Researcher: The surface our antibody Fv covers is a charged, largely helical patch on a D-isomer specific 2-hydroxyacid dehydrogenase catalytic domain-containing protein. Numbering runs sequentially along each chain, not by an antibody scheme.

The target is: MTVSTELKDYVLDLYHPDALDLIQNIPGIQAILPGDPRMGTWHSDADGLMVRSDSRLTERDFAKAQRLRVVVKQDVGVDNIDLNAAKKRSITVHNTPLSTGH

The starting antibody is: VH: EVQLVESGGGLVQPGGSLRLSCAASGYTFTDYFMNWVRQAPGKGLEWVGWIYTGNGQTTYAADFKRRFTFSLDTSKSTAYLQMNSLRAEDTAVYYCAKDPDDDVPNGQFMDVWGQGTLVTVSS VL: DIQMTQSPSSLSASVGDRVTITCSASQDISNYLNWYQQKPGKAPKVLIYFANKLQSGVPSRFSGSGSGTDFTLTISSLQPEDFATYYCQQTNSGPYTFGQGTKVEIK

Co-folded model of the target and the binder:
Amino acid sequence: MTVSTELKDYVLDLYHPDALDLIQNIPGIQAILPGDPRMGTWHSDADGLMVRSDSRLTERDFAKAQRLRVVVKQDVGVDNIDLNAAKKRSITVHNTPLSTGH
Amino acid sequence: EVQLVESGGGLVQPGGSLRLSCAASGYTFTDYFMNWVRQAPGKGLEWVGWIYTGNGQTTYAADFKRRFTFSLDTSKSTAYLQMNSLRAEDTAVYYCAKDPDDDVPNGQFMDVWGQGTLVTVSS
Amino acid sequence: DIQMTQSPSSLSASVGDRVTITCSASQDISNYLNWYQQKPGKAPKVLIYFANKLQSGVPSRFSGSGSGTDFTLTISSLQPEDFATYYCQQTNSGPYTFGQGTKVEIK
Repeated sequence: MTVSTELKDYVLDLYHPDALDLIQNIPGIQAILPGDPRMGTWHSDADGLMVRSDSRLTERDFAKAQRLRVVVKQDVGVDNIDLNAAKKRSITVHNTPLSTGH
Repeated sequence: EVQLVESGGGLVQPGGSLRLSCAASGYTFTDYFMNWVRQAPGKGLEWVGWIYTGNGQTTYAADFKRRFTFSLDTSKSTAYLQMNSLRAEDTAVYYCAKDPDDDVPNGQFMDVWGQGTLVTVSS
Repeated sequence: DIQMTQSPSSLSASVGDRVTITCSASQDISNYLNWYQQKPGKAPKVLIYFANKLQSGVPSRFSGSGSGTDFTLTISSLQPEDFATYYCQQTNSGPYTFGQGTKVEIK
């Protein structure tokens, strides 16, 4: 496996441990989890975000996040995400249904 | 003391261009949203757009997107509004106004305004 | 674009009166609603943000309420310095539109 941490994904909300294990094993991705000291700097260097319903992503967030290209939401609905602001900045938003107990 | 001072307003003919300046002082200029708001004489407030002083990202109200351009000179702590293809209906007082620090929860409002600069578009 | 409609367009009131101004959004804006005060020849000044949060230095006689589409600015006891024009503004989604304003005049 070629070692590269070129892409940074910030996990902004609490995920099930099994999901965190999957996220952390994606090749070429550095996953930054809740509780990491770097969490406060996600606007500056995040390539991707993983959110649930607790985080709100506004146009201000998307304007600050220069490197951000993808957002994955784990819960039903996307009403906590400003989709128009993401679209204007070519940020893709994927909504994946909540996976419980897996 | 945090201050914003607009300048560069004046009289211009229809079809002309004008650049407004917003000089900031009393705070660290970068990492704030700087708004432009205008007010035609005797009329209400109209949001023109904003620029993020951290990276130059912009948002414009649709009516201004093609004719107005925001820019920054961070070394002078100054934001600019370039207005092109001016029309009589662009006659207004133009304000710059900044949002508060990121540590104000739900701080999407303009807490400091300049005094405004008058632009008159007249044949 | 989200339209913001204020009511009334103007009102006359006496010092000491309770004044209520309403602002209606054409769609749900959650609590992303601000209130500004503007006196003639001056820049606007924020009073209330996020529907009901009082800005630092603003007298406690000003309060905001509402959520979703219907919002109210209340002045509990009008003072001489409160005669001004008041604007609501939504910041839920761009463009961040203002209401048309409500002029509060001395009776």

How do they meet?

Modeller: All structures and outcomes here are predictions, and real binding may differ. The heavy chain covers the target's helical residues Glu59, Arg60, Ala63 and Lys64 and reaches Arg89. The light chain meets Glu59 and the loop residue Arg56.

Researcher: What happens with heavy-chain Y52F/Q57Y and light-chain Y96L? Tyr52 rests against the target's Lys64, Gln57 touches Ala63 and hydrogen-bonds to Arg89, and Tyr96 hydrogen-bonds to Glu59.

Modeller: The design scores below the parent sequence, which stays. Phe52 still meets Lys64, but Tyr57 only leans on Ala63 and Arg89, Leu96 has no steady contact, and light-chain Asn92 loses its bond to Arg56. The missing hydrogen bonds are a likely cost.

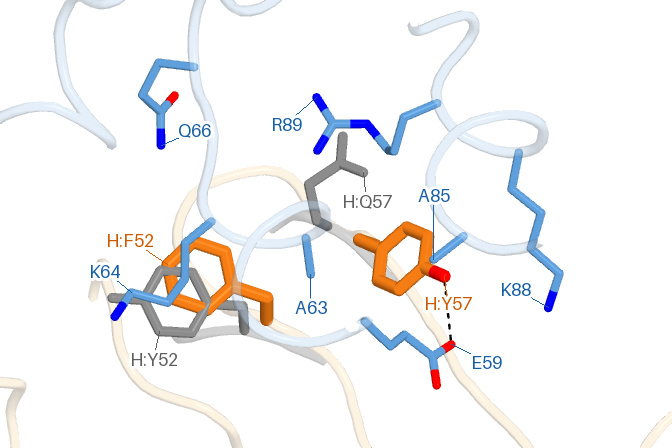
Heavy-chain Q57Y/Y52F near target Ala63, Lys64 and Arg89, with old side chains gray, new ones orange and target residues blue. These views use one predicted model apiece and draw its polar contacts as dashes; the discussion ignores those that don't recur across predictions.

Researcher: And heavy-chain F33Y/T59D/G107Y? Phe33 lies against the target's Arg60, Ala63 and Lys64, Thr59 hydrogen-bonds to Glu59 and Arg89, and the Gly107 backbone bonds to Arg60.

Modeller: That is computed to be strongly unfavorable, with no reliable placement of the antibody. Crowding by the tyrosines or repulsion between Asp59 and the target's Glu59 could contribute, but this design cannot separate them.

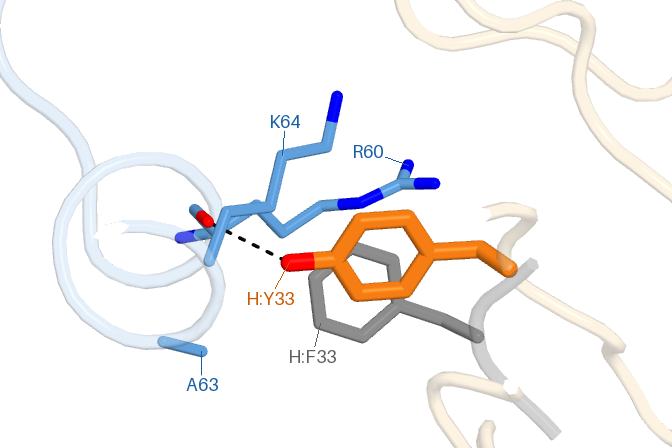
Heavy-chain F33Y beside target Arg60, Ala63 and Lys64.

Researcher: Heavy-chain Q57E/T59R/Q108H puts opposite charges where Gln57 bonds to the target's Arg89 and Thr59 to Glu59 and Arg89. It also replaces Gln108, which touches Arg60. How does it fare?

Modeller: It scores below the parent sequence. Glu57 forms a salt bridge with Arg89 and Arg59 with Glu59, while His108 bonds to Arg60 and touches the target's Thr58. These attractive-looking contacts do not explain the drop.

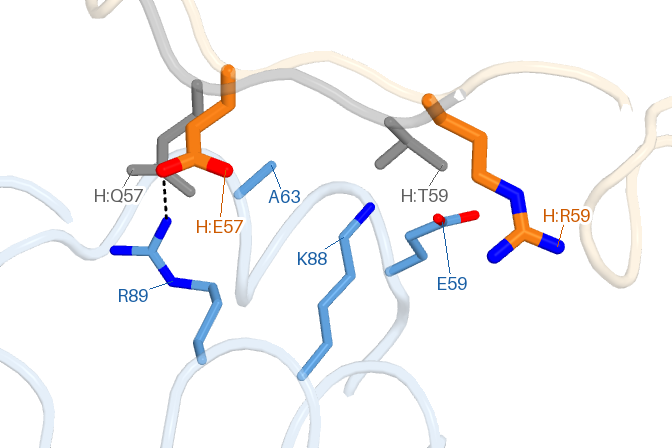
Heavy-chain Q57E/T59R near target Glu59, Ala63, Lys88 and Arg89.

Researcher: What about heavy-chain F33Y alone, on the ring that contacts the target's Arg60, Ala63 and Lys64?

Modeller: It scores far below, and the complex has no dependable arrangement. Tyrosine adds only a hydroxyl, so I infer that the ring sits in a snug, nonpolar spot formed by Ala63 and the hydrocarbon stems of its charged neighbors.

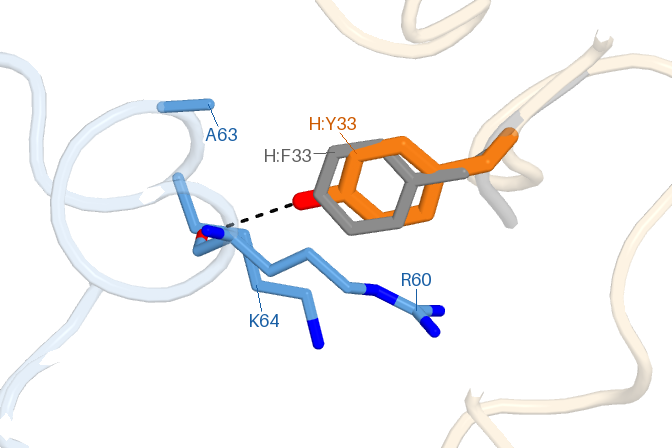
Heavy-chain F33Y with target Arg60, Ala63 and Lys64.

Researcher: Heavy-chain Asp102 forms salt bridges with the target's Arg60 and Lys64. What does D102P do?

Modeller: The replacement is computed to be unfavorable. Pro102 only grazes Lys64, and in this setting the lost charge pairing probably goes uncompensated.

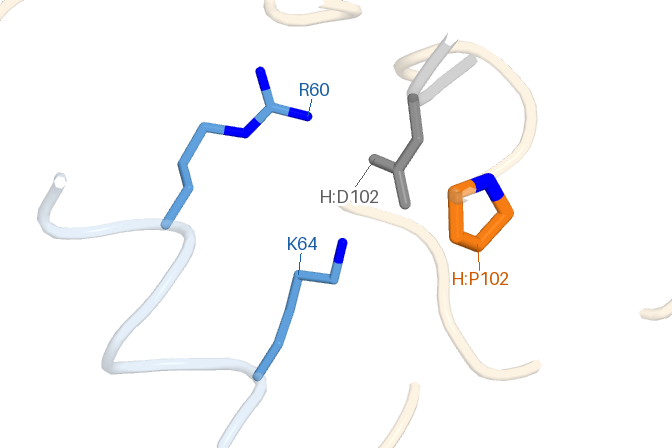
Heavy-chain D102P near target Arg60 and Lys64.

Researcher: Take heavy-chain F33E/G107Y with light-chain Y96K. That changes the ring against the target's Arg60, Ala63 and Lys64, the glycine bonded to Arg60, and the tyrosine bonded to Glu59.

Modeller: The result is far below the parent sequence, without a trustworthy binding position. Burying a charge in place of Phe33 may be costly even beside basic residues, though the other replacements could share the blame.

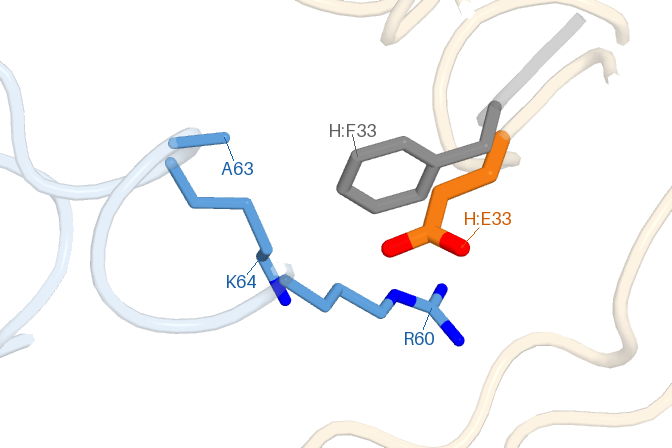
Heavy-chain F33E among target Arg60, Ala63 and Lys64.

Researcher: Light-chain Tyr32 lies against the target's Arg56 and hydrogen-bonds to it. How does Y32R compare?

Modeller: It scores above and becomes the parent sequence. Arg32 lies against Arg56, bringing positive charges close together. Arginines can stack their flat ends, but the contacts do not really explain this gain.

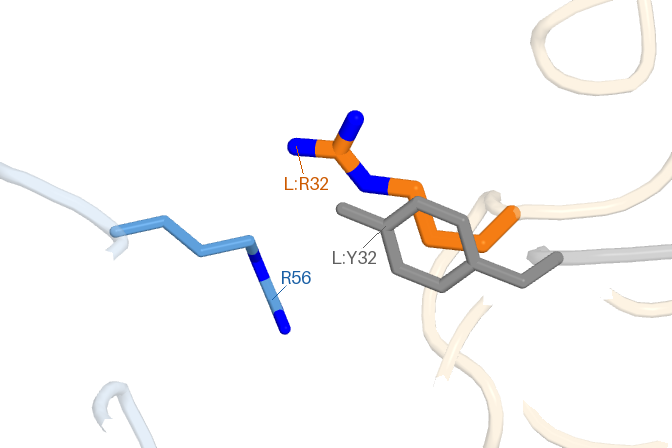
Light-chain Y32R next to target Arg56.

Researcher: With Arg32 carried forward, what about heavy-chain N55F? Asn55 hydrogen-bonds to the backbone of the target's Ala63 and touches Gln66.

Modeller: It is computed to be very unfavorable, and no convincing complex emerges. Phenylalanine's side chain cannot make that bond and needs more room, so a small polar residue seems to suit this spot.

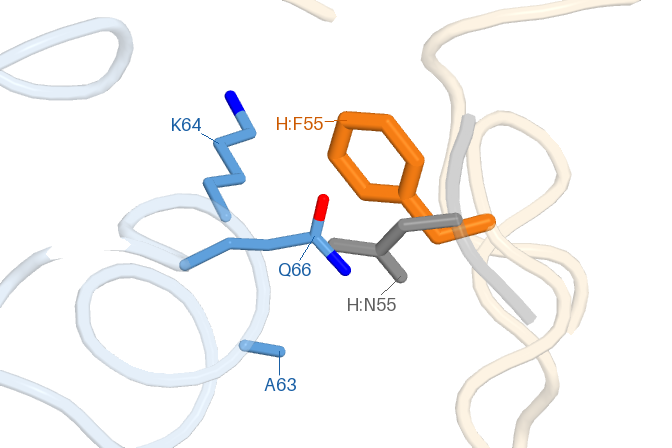
Heavy-chain N55F near target Ala63, Lys64 and Gln66.

Researcher: And heavy-chain Q57D/T59N/Q108R? Gln57 contacts the target's Ala63 and Arg89, Thr59 now bonds to Glu59 and Lys88, and Gln108 touches Arg60.

Modeller: This design scores far below the parent sequence, with its placement uncertain. Asn59 might disturb the threonine's bonds, or Arg108 might repel Arg60, but no single replacement can be blamed.

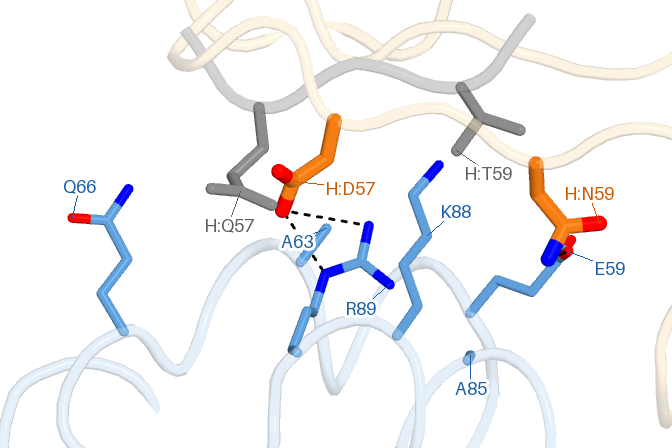
Heavy-chain Q57D/T59N near target Glu59, Ala63, Lys88 and Arg89.

Researcher: Consider heavy-chain Q57W/G107D with light-chain R32Q. Gln57 meets the target's Ala63 and Arg89, the Gly107 backbone bonds to Arg60, and Arg32 adjoins Arg56.

Modeller: Together they score far below. Asp107 keeps the backbone bond and Gln32 still touches Arg56, while Trp57 rests on Arg89 without the hydrogen bond or the Ala63 contact. Those losses may matter, as may giving up Arg32.

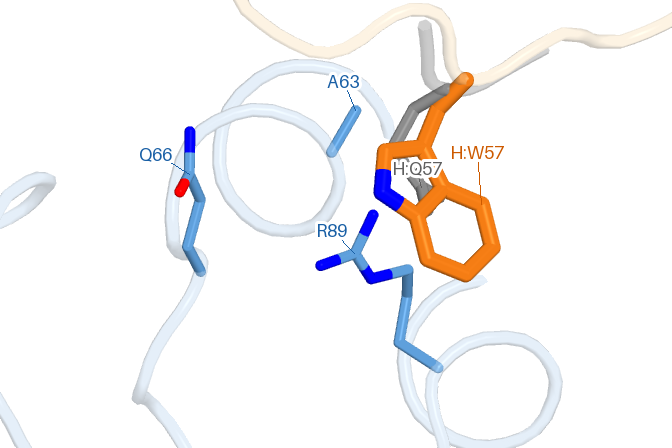
Heavy-chain Q57W beside target Ala63, Gln66 and Arg89.

Researcher: What about heavy-chain Q57D/D102P/V104D? Gln57 contacts the target's Ala63 and Arg89, Asp102 at this stage pairs only with Lys64, and Val104 has no steady contact.

Modeller: The combination is computed to be favorable, and all three replacements enter the parent sequence. Asp57 keeps the Ala63 contact and forms a salt bridge with Arg89. The Pro102 backbone bonds to Lys64, and Asp104 brushes Arg60. Heavy-chain Asp103 gains a salt bridge with Lys64, while Asp99 loses its bridge to Arg60. D102P alone was unfavorable earlier, so its effect seems to depend on context, perhaps on Asp103 taking over the charge pairing.

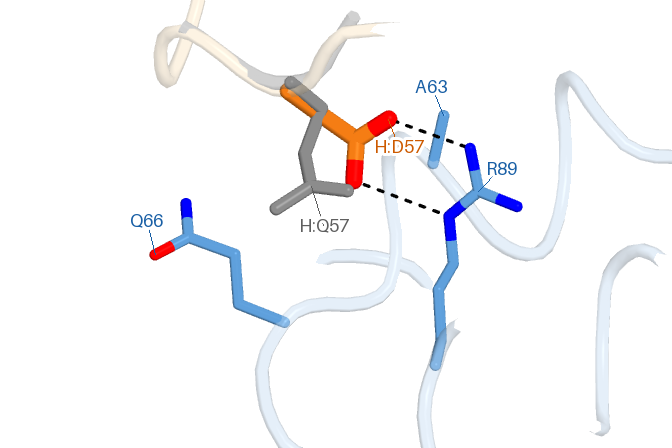
Heavy-chain Q57D beside target Ala63, Gln66 and Arg89.

Researcher: From there, how does heavy-chain F33Y/D57W with light-chain Y96K do? Phe33 still contacts the target's Arg60, Ala63 and Lys64, Asp57 pairs with Arg89, and Tyr96 bonds to Glu59.

Modeller: It scores far below, with no credible docked arrangement. F33Y did that alone before, so it could suffice here, and we learn little about the other replacements.

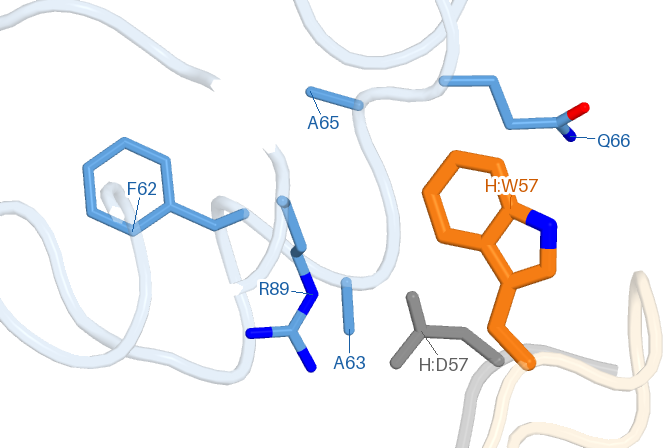
Heavy-chain D57W, laid onto the earlier design's pose, near target Ala63, Gln66 and Arg89.

Researcher: And heavy-chain F33N/D57E with light-chain G94T? These alter the same ring, the aspartate paired with the target's Arg89, and a glycine that skims Glu59.

Modeller: The design is computed to be strongly unfavorable and has no settled position on the target. Glu57 preserves the charge, so I suspect the loss of Phe33's nonpolar surface, though it is not isolated.

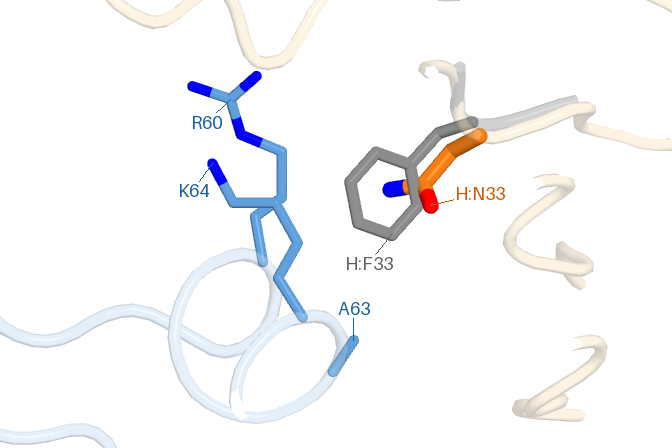
Heavy-chain F33N, laid onto the earlier design's pose, with target Arg60, Ala63 and Lys64.

Researcher: Heavy-chain Thr58 bonds through its backbone to the target's Lys88. What does T58I change?

Modeller: It scores about level, and the parent sequence keeps threonine. Ile58 makes only glancing contact with Arg89, while the heavy-chain Pro105 backbone gains a bond to Arg60. The side chain at 58 may matter little, or the changes may offset each other.

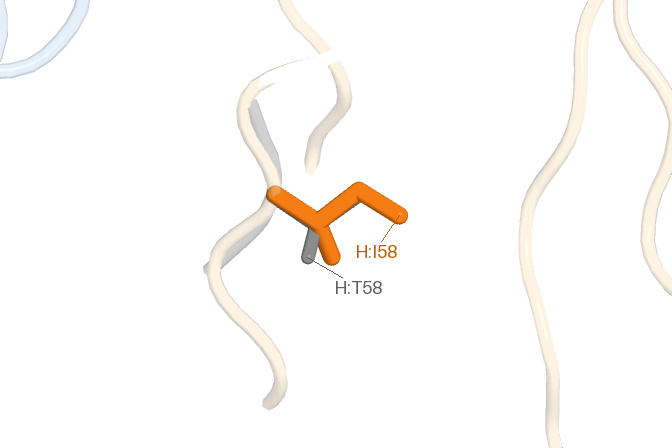
Close-up of heavy-chain T58I.

Researcher: What about light-chain N31K/S93Y/G94S? Asn31 has no steady contact, Ser93 just reaches the target's Asp82, and Gly94 skims Glu59.

Modeller: This scores above the parent sequence, and all three are carried forward. Tyr93 now rests against Asp82, while Lys31 makes no steady contact and Ser94 remains marginal. Light-chain Asn92 bonds to Arg56, and the heavy-chain backbone bond to Arg60 shifts from Gly107 to Pro105. The tyrosine's broader contact is a plausible contributor, but the credit belongs to the set.

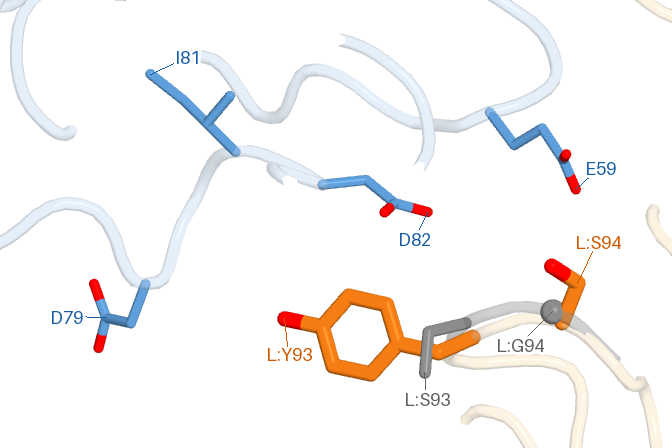
Light-chain S93Y/G94S near target Glu59, Asp79, Ile81 and Asp82.

Researcher: Heavy-chain Asp104 now makes a backbone hydrogen bond to the target's Arg60. How does D104S fare?

Modeller: Far below the parent sequence. Ser104 hardly reaches Arg60, and heavy-chain Pro105 loses its bond there as Asp99 and the Asp101 backbone engage it instead. On the light chain, Ser94 replaces Tyr96 in bonding to Glu59. This reshuffling suggests that the side chain at 104 helps shape the loop.

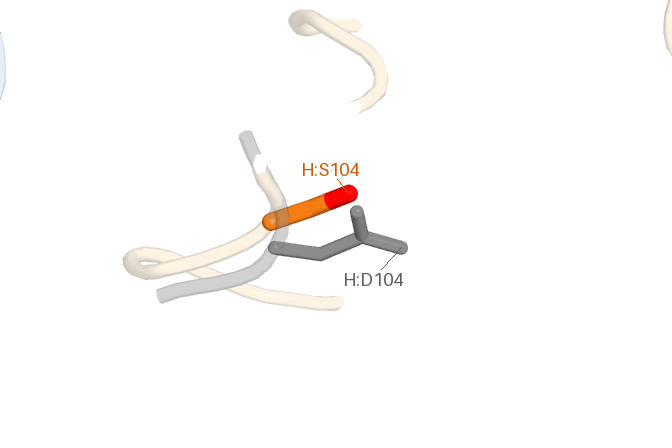
Close-up of heavy-chain D104S.

Researcher: And heavy-chain F33Q/D104N with light-chain Y93P? Phe33 lies against the target's Arg60 and Ala63, Asp104 bonds to Arg60, and Tyr93 touches Asp82.

Modeller: That is computed to be very unfavorable, leaving the antibody's position unresolved. It fits the pattern at Phe33, although proline also removes the ring at 93 and could bend that loop.

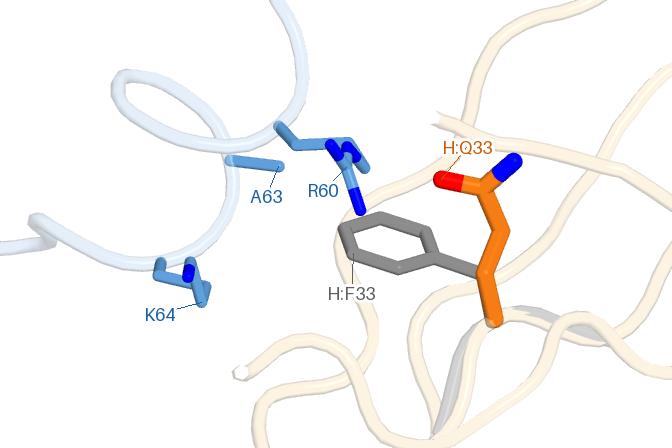
Heavy-chain F33Q, laid onto the earlier design's pose, with target Arg60, Ala63 and Lys64.

Researcher: What does heavy-chain D104N do alone, given Asp104's backbone bond to the target's Arg60?

Modeller: It scores about the same, so the parent sequence stays. Asn104 preserves the bond. Since asparagine is tolerated and serine is not, an aspartate-like shape probably matters more here than negative charge.

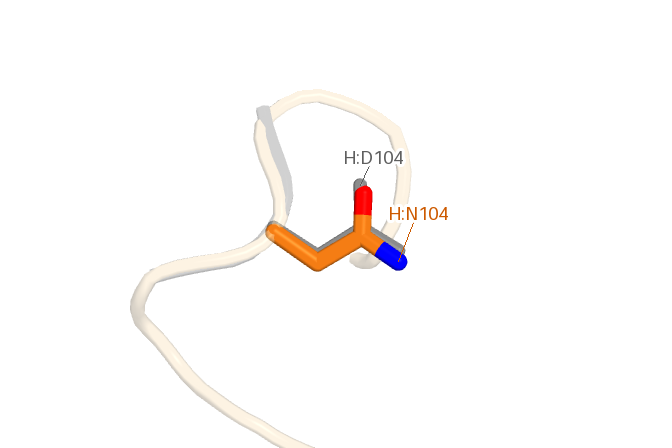
Close-up of heavy-chain D104N.

Researcher: Which design is best overall, and what does this target want?

Modeller: The best carries heavy-chain Q57D/D102P/V104D and light-chain N31K/Y32R/S93Y/G94S. It scores far above the start, with a confidently predicted interface.

Its sequence is: VH: EVQLVESGGGLVQPGGSLRLSCAASGYTFTDYFMNWVRQAPGKGLEWVGWIYTGNGDTTYAADFKRRFTFSLDTSKSTAYLQMNSLRAEDTAVYYCAKDPDPDDPNGQFMDVWGQGTLVTVSS VL: DIQMTQSPSSLSASVGDRVTITCSASQDISKRLNWYQQKPGKAPKVLIYFANKLQSGVPSRFSGSGSGTDFTLTISSLQPEDFATYYCQQTNYSPYTFGQGTKVEIK

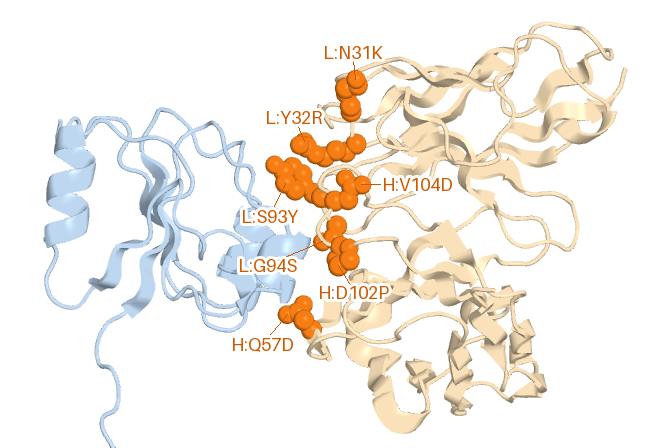
The whole final complex, with the target pale blue, the binder pale orange and side chains that differ from the start as orange spheres.

Modeller: The predictions favor an aromatic center ringed by polar contacts. Heavy-chain Phe33, Trp50 and Tyr52 cover the target's Glu59, Arg60, Ala63 and Lys64. Beside them, heavy-chain Asn55 bonds to the Ala63 backbone, Asp57 pairs with Arg89, and Thr59 bonds to Glu59, Lys88 and Arg89. The heavy-chain loop from Pro102 to Pro105 offers backbone bonds to Arg60 and an acidic Asp103 to Lys64, with aspartate or asparagine suiting position 104.

On the light chain, the favored design sets Arg32 and Asn92 at the target's Arg56, Tyr93 at Asp82 and Tyr96 at Glu59, though several of these choices are never examined alone.

The predictions argue against replacing heavy-chain Phe33, even with tyrosine, and against phenylalanine at 55 or serine at 104. Large aromatics at heavy-chain 57 appear only in unfavorable combinations. Charge matching alone is a poor guide on this surface, where added salt bridges can accompany a drop and an arginine beside an arginine is computed to be favorable.